User: The target is a putative quinol monooxygenase from unclassified Rhizobium, and the binder is a nanobody.
Target sequence: MLMVTGTVRLMDGDATAFAADLDSLASAARGRPGNLFFSAEVHDGDVAGFCVVELWRDQPSLSGHLAARDTADFIKRWGEKMIADIRKYDVVNERMLIDRQD
Starting nanobody sequence: DVQLQESGGGLVQAGGSLRLSCAASGSTFSNHDVGWWRQAPGKEREFVARILLGEFEILADSVKGRFTISIDSAENTLALQMNRLKPEDTAVYYCFAGRKDEYWGQGTQVTVSS

In silico complex, binder last:
């Protein structure tokens, strides 16, 4: 299972259009094979950092998302002005947040 | 702290070539979104080329097919190969590395004579 998390922000440009496109990409990603979770949170109407959290079943599922046309179109439109600090992690041993005491 | 230093600027005739280089200390280029911007006298700084998410090479429309961006991980340098230079390419060229913070070089002058 893969966790993808980090931040993305605009250096300059139309923050409203960026947020709308990112929301559309997140919505499409949630419908993709192997997506387990996708969240992209934008701050109120201004150029700010966006927090991204994703869970993917496996590398082929994540690779399918990264190769998708809408992902490519997003990068083509925004890649000039976007700063991204996004990392991928292998995650294991999913369990309840709090261990039960006996 | 990341420190960036550009080199390779100079005077060149239109149609010529230059290769800009940027050396980083304090971190590696492979851990940052990296690129080149430029600023001509009396104009705003404009995008030239970058490598996004360590993979996606993005070039401004005005330089596509003429400029190439690359990272040499062994030397920890960012390069911009500039071919078929035009007078419109005359500017100070700035190396950029971004992650949490944004780092800019001091700039290197490129002058293209007609």
């Amino acid at each position: 299972m893969l966790m993808v998390t980090g931040t993305v922000r605009l250096m300059d440009g139309d923050a409203t259009a960026f947020a709308a496109d990112l929301d559309s990409l997140a919505s499409a990603a949630r419908g993709r094979p192997g997506n387990l979770f996708f969240s992209a949170e934008v701050h109120d109407g201004d150029v700010a950092g966006f927090c991204v959290v994703e869970l993917w079943r496996d590398q082929p599922s994540l690779s399918g998302h990264l190769a998708a046309r809408d992902t490519a179109d997003f990068i083509k439109r925004w890649g000039e002005k976007m700063i991204a600090d996004i990392r991928k992690y292998d995650v294991v041993n999913e369990r309840m947040l709090i261990d039960r005491q006996d | 702290d990341v420190q960036l230093q550009e080199s390779g600027g100079g005077l060149v005739q239109a149609g010529g070539s230059l290769r800009l280089s940027c050396a980083a200390s304090g971190s590696t280029f492979s851990n940052h979104d990296v690129g080149w911007w430029r600023q001509a006298p009396g104009k705003e700084r404009e995008f030239v080329a970058r490598i996004l998410l360590g993979e996606f090479e993005i070039l401004a429309d005005s330089v596509k097919g003429r400029f190439t961006i690359s990272i040499d991980s062994a030397e920890n340098t960012l390069a911009l190969q500039m071919n078929r230079l035009k007078p419109e390419d005359t500017a100070v060229y700035y190396c950029f590395a971004g992650r949490k913070d944004e780092y800019w070089g001091q700039g290197t002058q490129v002058t293209v004579s007609s």
The structures here are models, and every verdict on binding is a prediction drawn from a computed score of the modelled interface, not a measurement. Residues are numbered straight along each chain, not by an antibody scheme. The first trial is L53E, in the nanobody's CDR2. What does it do?

Reply: L53E is predicted to bind far more weakly than the starting design, so the baseline stays as it is. In the baseline, the binder's L53 lies against A84 and I86 of the target, both apolar. With E53 the model no longer settles on a reliable placement, so no replacement contacts can be read. A likely reason is charge: glutamate brings a negative group to a spot where leucine was meeting greasy neighbours.

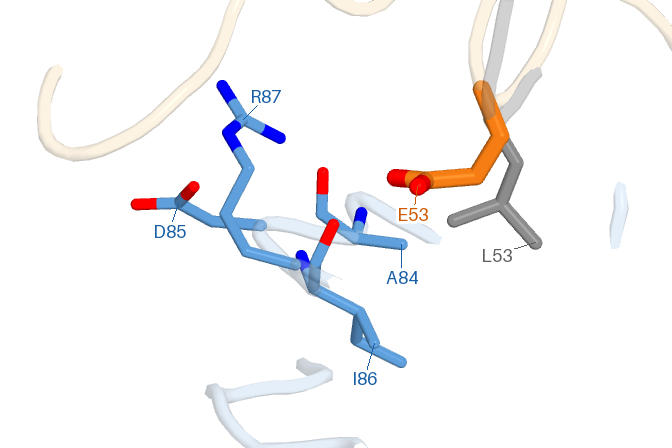
L53E on the binder, old side chain gray and new one orange, with target residues A84, D85, I86 and R87 in blue. These views use one predicted model apiece and draw its polar contacts as dashes; the text goes by what most predictions agree on, which may be fewer bonds.

User: The next trial is I58K, at the far end of CDR2. How does lysine fare there?

Reply: Computed binding goes down sharply with I58K, and the substitution is dropped. I58 rests against the target's G79, at the end of a helix. Once lysine replaces it, the predicted pose is too uncertain to say what K58 touches. The probable problem is swapping a compact, greasy side chain for a long, positively charged one.

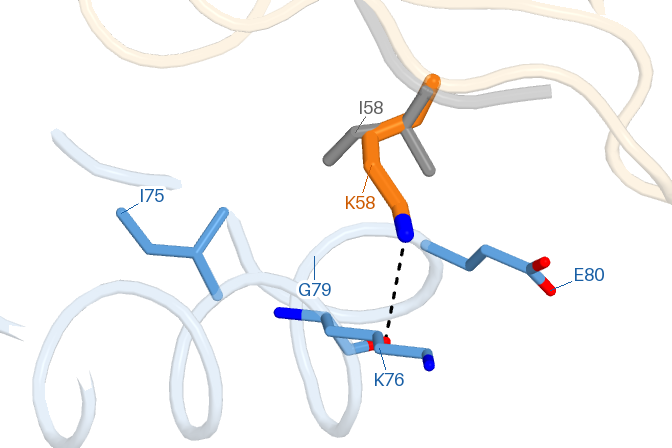
I58K on the binder, with target residues I75, K76, G79 and E80.

User: Now both of those CDR2 positions change together, to other side chains: L53M + I58V. What is the result?

Reply: This pair is predicted to bind more tightly than the starting design, and it becomes the new baseline. M53 keeps the contact with the target's A84 but gives up the one with I86, while V58 still sits against G79. Nearby, the binder's unchanged L52 loses its contact with M82. So the prediction improves although the contact list gets shorter. Both new side chains remain uncharged and apolar, which may be why the site tolerates them, but the two were changed together and the gain can't be assigned to either one.

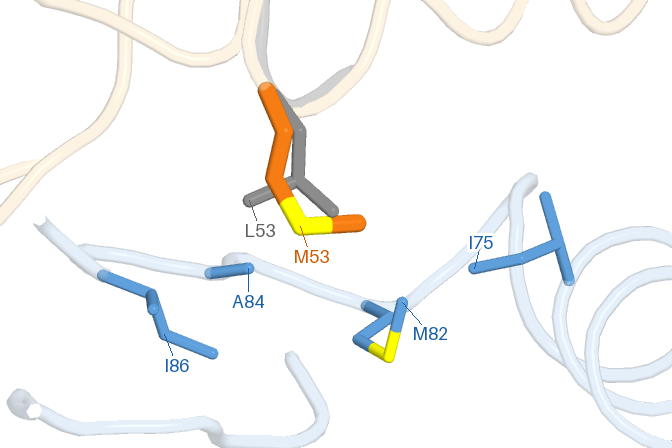
L53M on the binder, with target residues I75, M82, A84 and I86.

User: G54 is next door to the new M53. What happens with G54N?

Reply: Computed binding goes up again, and G54N joins M53 and V58 in the baseline. The contacts don't explain it: neither G54 nor N54 has a lasting contact with the target. An effect within the CDR2 loop is possible, but nothing in the modelled interface demonstrates one.

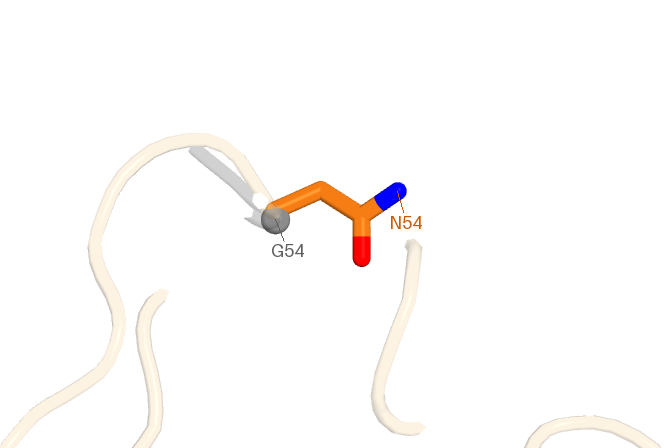
G54N on the binder; no target residue is close enough to be drawn.

User: The next trial reaches into two loops at once, with D33N in CDR1 and E102S in CDR3. How does D33N + E102S compare with the baseline?

Reply: It is predicted to bind much more weakly, so neither substitution is kept. D33 uses its side chain to hydrogen-bond to the backbone of the target's A84 and also rests against that residue; N33 keeps the hydrogen bond but not the rest. The change at E102 looks more drastic. E102 forms a salt bridge with R9 and touches M11 and I83, whereas S102 has no steady contact with the target at all. Other contacts shift too: F96 loses M11, and R99 loses its backbone hydrogen bond to R9. Losing the negative charge opposite R9 is a plausible cause, but the trial can't separate it from the change at D33.

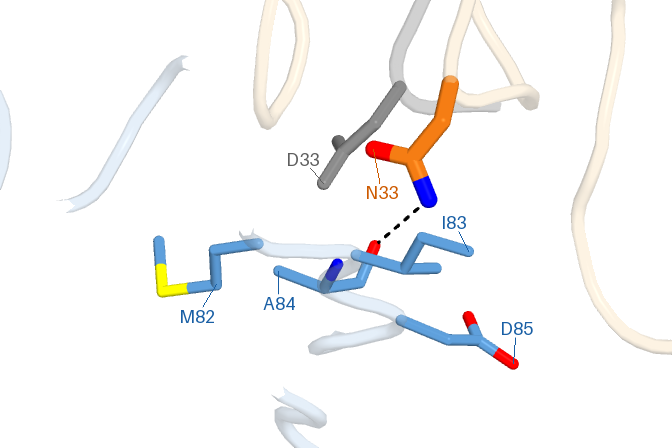
D33N on the binder, with target residues M82, I83, A84 and D85.

User: E102 changes again, this time to leucine and alongside a CDR2 residue: F56H + E102L. What do the predictions say?

Reply: Computed binding falls a long way, and the baseline is unchanged. Before the change, F56 lies against L66 and I75, two apolar residues on the target's helices, and E102 has its salt bridge with R9. Afterwards neither H56 nor L102 can be placed with confidence. Leucine can't pair with R9's charge, and histidine is more polar than phenylalanine, so either could be costly; the trial doesn't show how the damage divides.

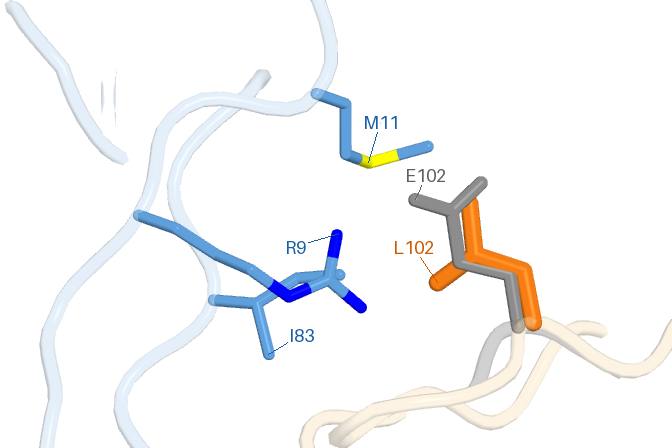
E102L laid onto the earlier design's pose, with target residues R9, M11 and I83.

User: Beside E102 sits D101, also acidic. What does D101S do?

Reply: Almost nothing: computed binding stays about level, and D101S is not carried forward. D101 only grazes the target's R9, and S101 does the same. The negative charge at 101 therefore seems to matter little to the prediction, even with an arginine nearby.

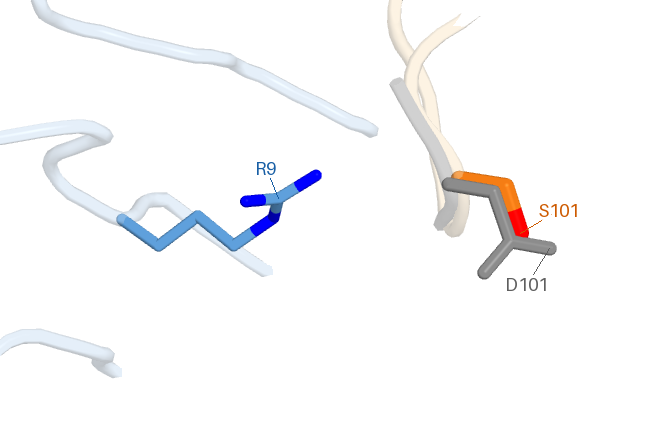
D101S on the binder, with target residue R9.

User: Back in CDR1, D33 is now changed alone, to glutamine. How does D33Q do?

Reply: D33Q is predicted to bind far more weakly, and D33 stays. The baseline has this side chain hydrogen-bonding to the backbone of A84, on a target strand, and resting against the same residue. With Q33 the model gives no trustworthy placement, so the fate of that bond is unknown. Glutamine is both longer than aspartate and uncharged, and either difference could be at fault. Since this is a single substitution, the loss does belong to position 33.

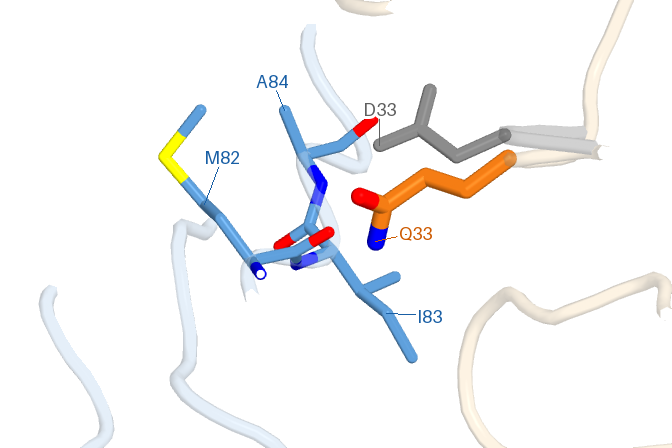
D33Q laid onto the earlier design's pose, with target residues M82, I83 and A84.

User: Next come two CDR2 substitutions, R50K + M53Y. One keeps a positive charge and the other brings in an aromatic ring. What is the outcome?

Reply: The pair is predicted to bind more weakly than the baseline, though the drop is smaller than for D33Q, and it is not kept. Contacts alone would suggest otherwise. K50 retains everything R50 has: side-chain hydrogen bonds to the backbone of G79, E80 and M82, plus contact with E80. Y53 even adds M82 and I86 to the A84 contact that M53 makes. The extra contacts come with no predicted gain, and nothing in the list accounts for the loss or says which substitution causes it.

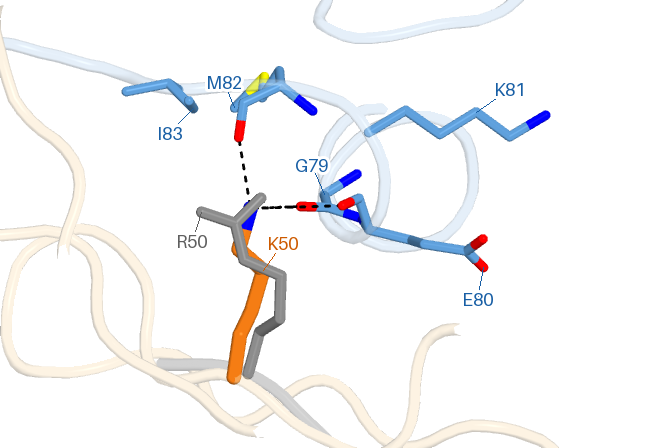
R50K on the binder, with target residues G79, E80, K81, M82 and I83.

User: In CDR3, G98D + R99S puts in an acid and takes out an arginine. How does that rank?

Reply: Far below the baseline in computed binding, so both are rejected. G98 has only a faint contact with I83. R99 is much busier: its side chain forms a salt bridge with the target's D85 and lies against it, its backbone hydrogen-bonds to R9, and it tolerates R87, of like charge, close by. In the variant neither D98 nor S99 has a dependable position. Serine can't supply the positive charge that D85 was paired with, which probably hurts, but the new aspartate may contribute as well.

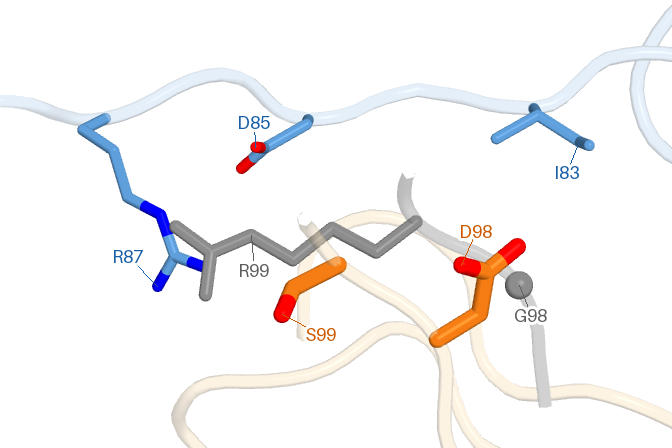
G98D + R99S on the binder, with target residues I83, D85 and R87.

User: What if R99 alone becomes phenylalanine, R99F?

Reply: R99F is also predicted to bind far more weakly, and this time the effect is from position 99 alone. F99 still lies against D85, but the salt bridge is gone, and so is the backbone hydrogen bond to R9. The neighbouring E102 also loses its contacts with M11 and I83. An aromatic ring provides bulk but no positive charge to answer D85, which fits the large drop. The baseline keeps R99.

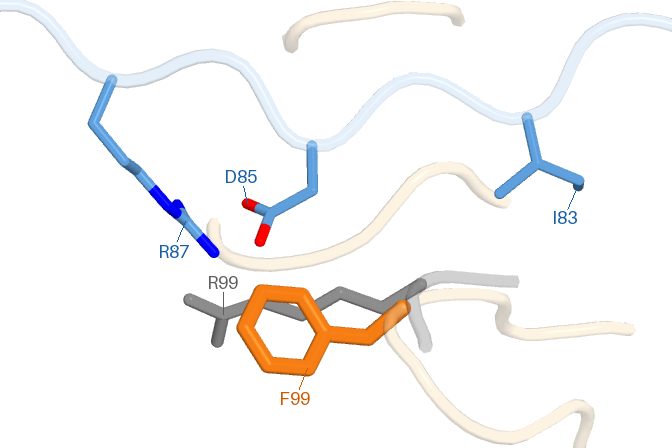
R99F on the binder, with target residues I83, D85 and R87.

User: F56 was changed earlier only as part of a pair. What does F56L do by itself?

Reply: Computed binding goes down, clearly but not drastically, and F56 is retained. L56 keeps the contact with I75 on the target and loses the one with L66. Leucine is apolar like phenylalanine, but smaller and without the ring, so it probably fills less of this greasy patch.

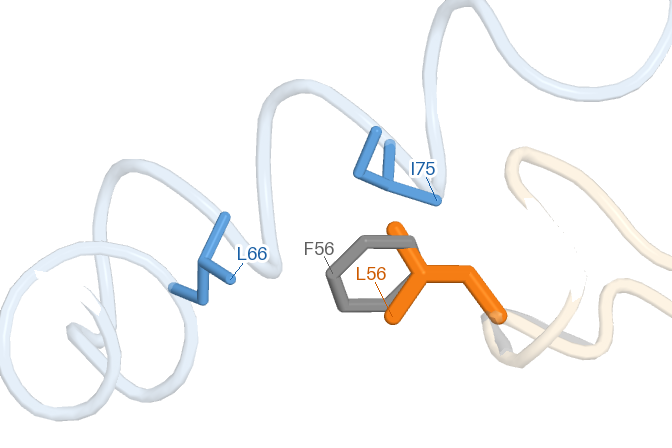
F56L on the binder, with target residues L66 and I75.

User: R99K keeps the positive charge at position 99. Is that enough?

Reply: Not according to the predictions: R99K is expected to bind more weakly than the baseline, though its loss is milder than that of R99F. K99 preserves the backbone hydrogen bond to R9 and the contact with D85, and it still sits near the like-charged R87. What the model no longer shows is the salt bridge with D85. Charge alone seems not to be sufficient here; arginine's larger head group may suit the site better. R99 remains in the baseline.

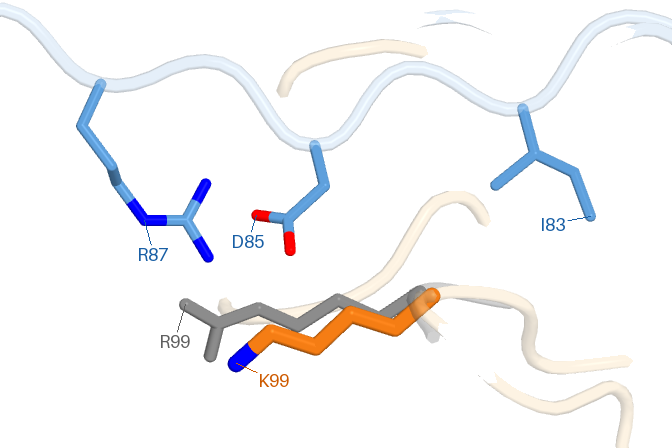
R99K on the binder, with target residues I83, D85 and R87.

User: The next trial is L52P, in the middle of CDR2. What does proline do there?

Reply: L52P sends computed binding down by a large margin, and it is discarded. In the current baseline L52 touches G79 and M82 on the target. P52 can't be placed reliably, so its contacts are unknown. Proline is smaller and more rigid than leucine, and may neither fill the same space nor suit the loop.

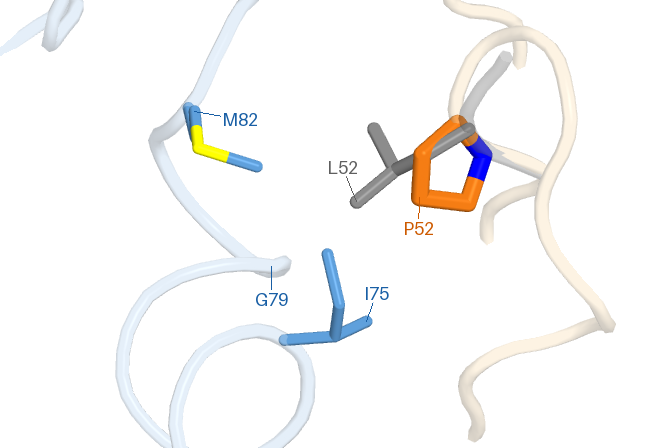
L52P laid onto the earlier design's pose, with target residues I75, G79 and M82.

User: N31 in CDR1 becomes its acidic counterpart in N31D. How does that compare?

Reply: N31D is predicted to bind more tightly, and it becomes part of the baseline. The listed contact is the same before and after: a hydrogen bond from the binder's backbone at position 31 to the target's R87. The side chain is what differs, and aspartate adds a negative charge near a positively charged arginine. That attraction is a reasonable inference, though no salt bridge appears in the model.

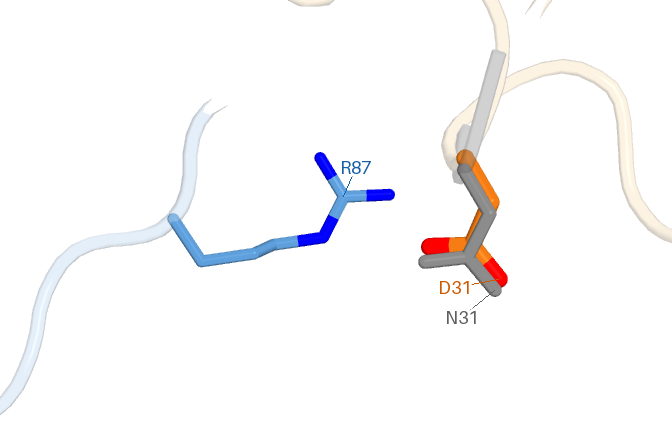
N31D on the binder, with target residue R87.

User: Its neighbour is changed next, in H32Y. What does that do?

Reply: Computed binding is essentially unchanged, so H32Y is not adopted. Neither H32 nor Y32 has a steady contact with the target, which fits the flat result.

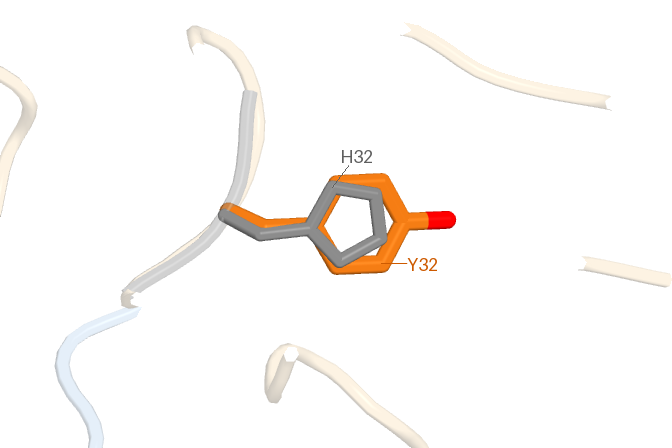
H32Y on the binder; no target residue is close enough to be drawn.

User: That was the last trial. Which design stands at the end?

Reply: The best design is the starting nanobody with N31D + L53M + G54N + I58V. Its computed binding is far above that of the starting design, and its interface is modelled with confidence.
Final design sequence: DVQLQESGGGLVQAGGSLRLSCAASGSTFSDHDVGWWRQAPGKEREFVARILMNEFEVLADSVKGRFTISIDSAENTLALQMNRLKPEDTAVYYCFAGRKDEYWGQGTQVTVSS

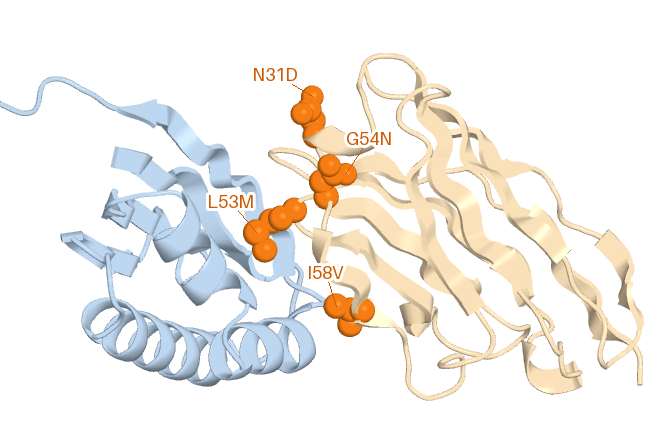
The whole final complex, target pale blue and binder pale orange, with the side chains that differ from the start as orange spheres.

User: What does this target want from a binder?

Reply: The predictions favor matching charges at one end of the site and apolar side chains at the other. In CDR3, position 99 wants arginine to pair with the target's D85: lysine is predicted to be weaker, and phenylalanine much weaker. Glutamate at 102 pairs with R9 and is worth keeping, but its replacements were only tried alongside other changes, so its own share is unproven. K100 also forms a salt bridge with D85 in the final model, though it was never varied.

In CDR1, keep aspartate at 33, where it hydrogen-bonds to the backbone of A84; glutamine is predicted to cost a lot. Aspartate at 31, near R87, is favored over asparagine.

CDR2 covers the greasier part. Position 56 wants a large aromatic against L66 and I75, position 52 does better with leucine than proline, and positions 53 and 58 suit uncharged, apolar side chains such as methionine and valine. Avoid glutamate at 53 and lysine at 58. R50 holds the backbone of G79, E80 and M82; lysine keeps those contacts in the model, but it was tested only together with M53Y, so its effect is unresolved.

Two cautions remain. More contacts don't guarantee a better prediction, as M53Y shows within its pair, and a residue without contacts can still matter, as G54N shows.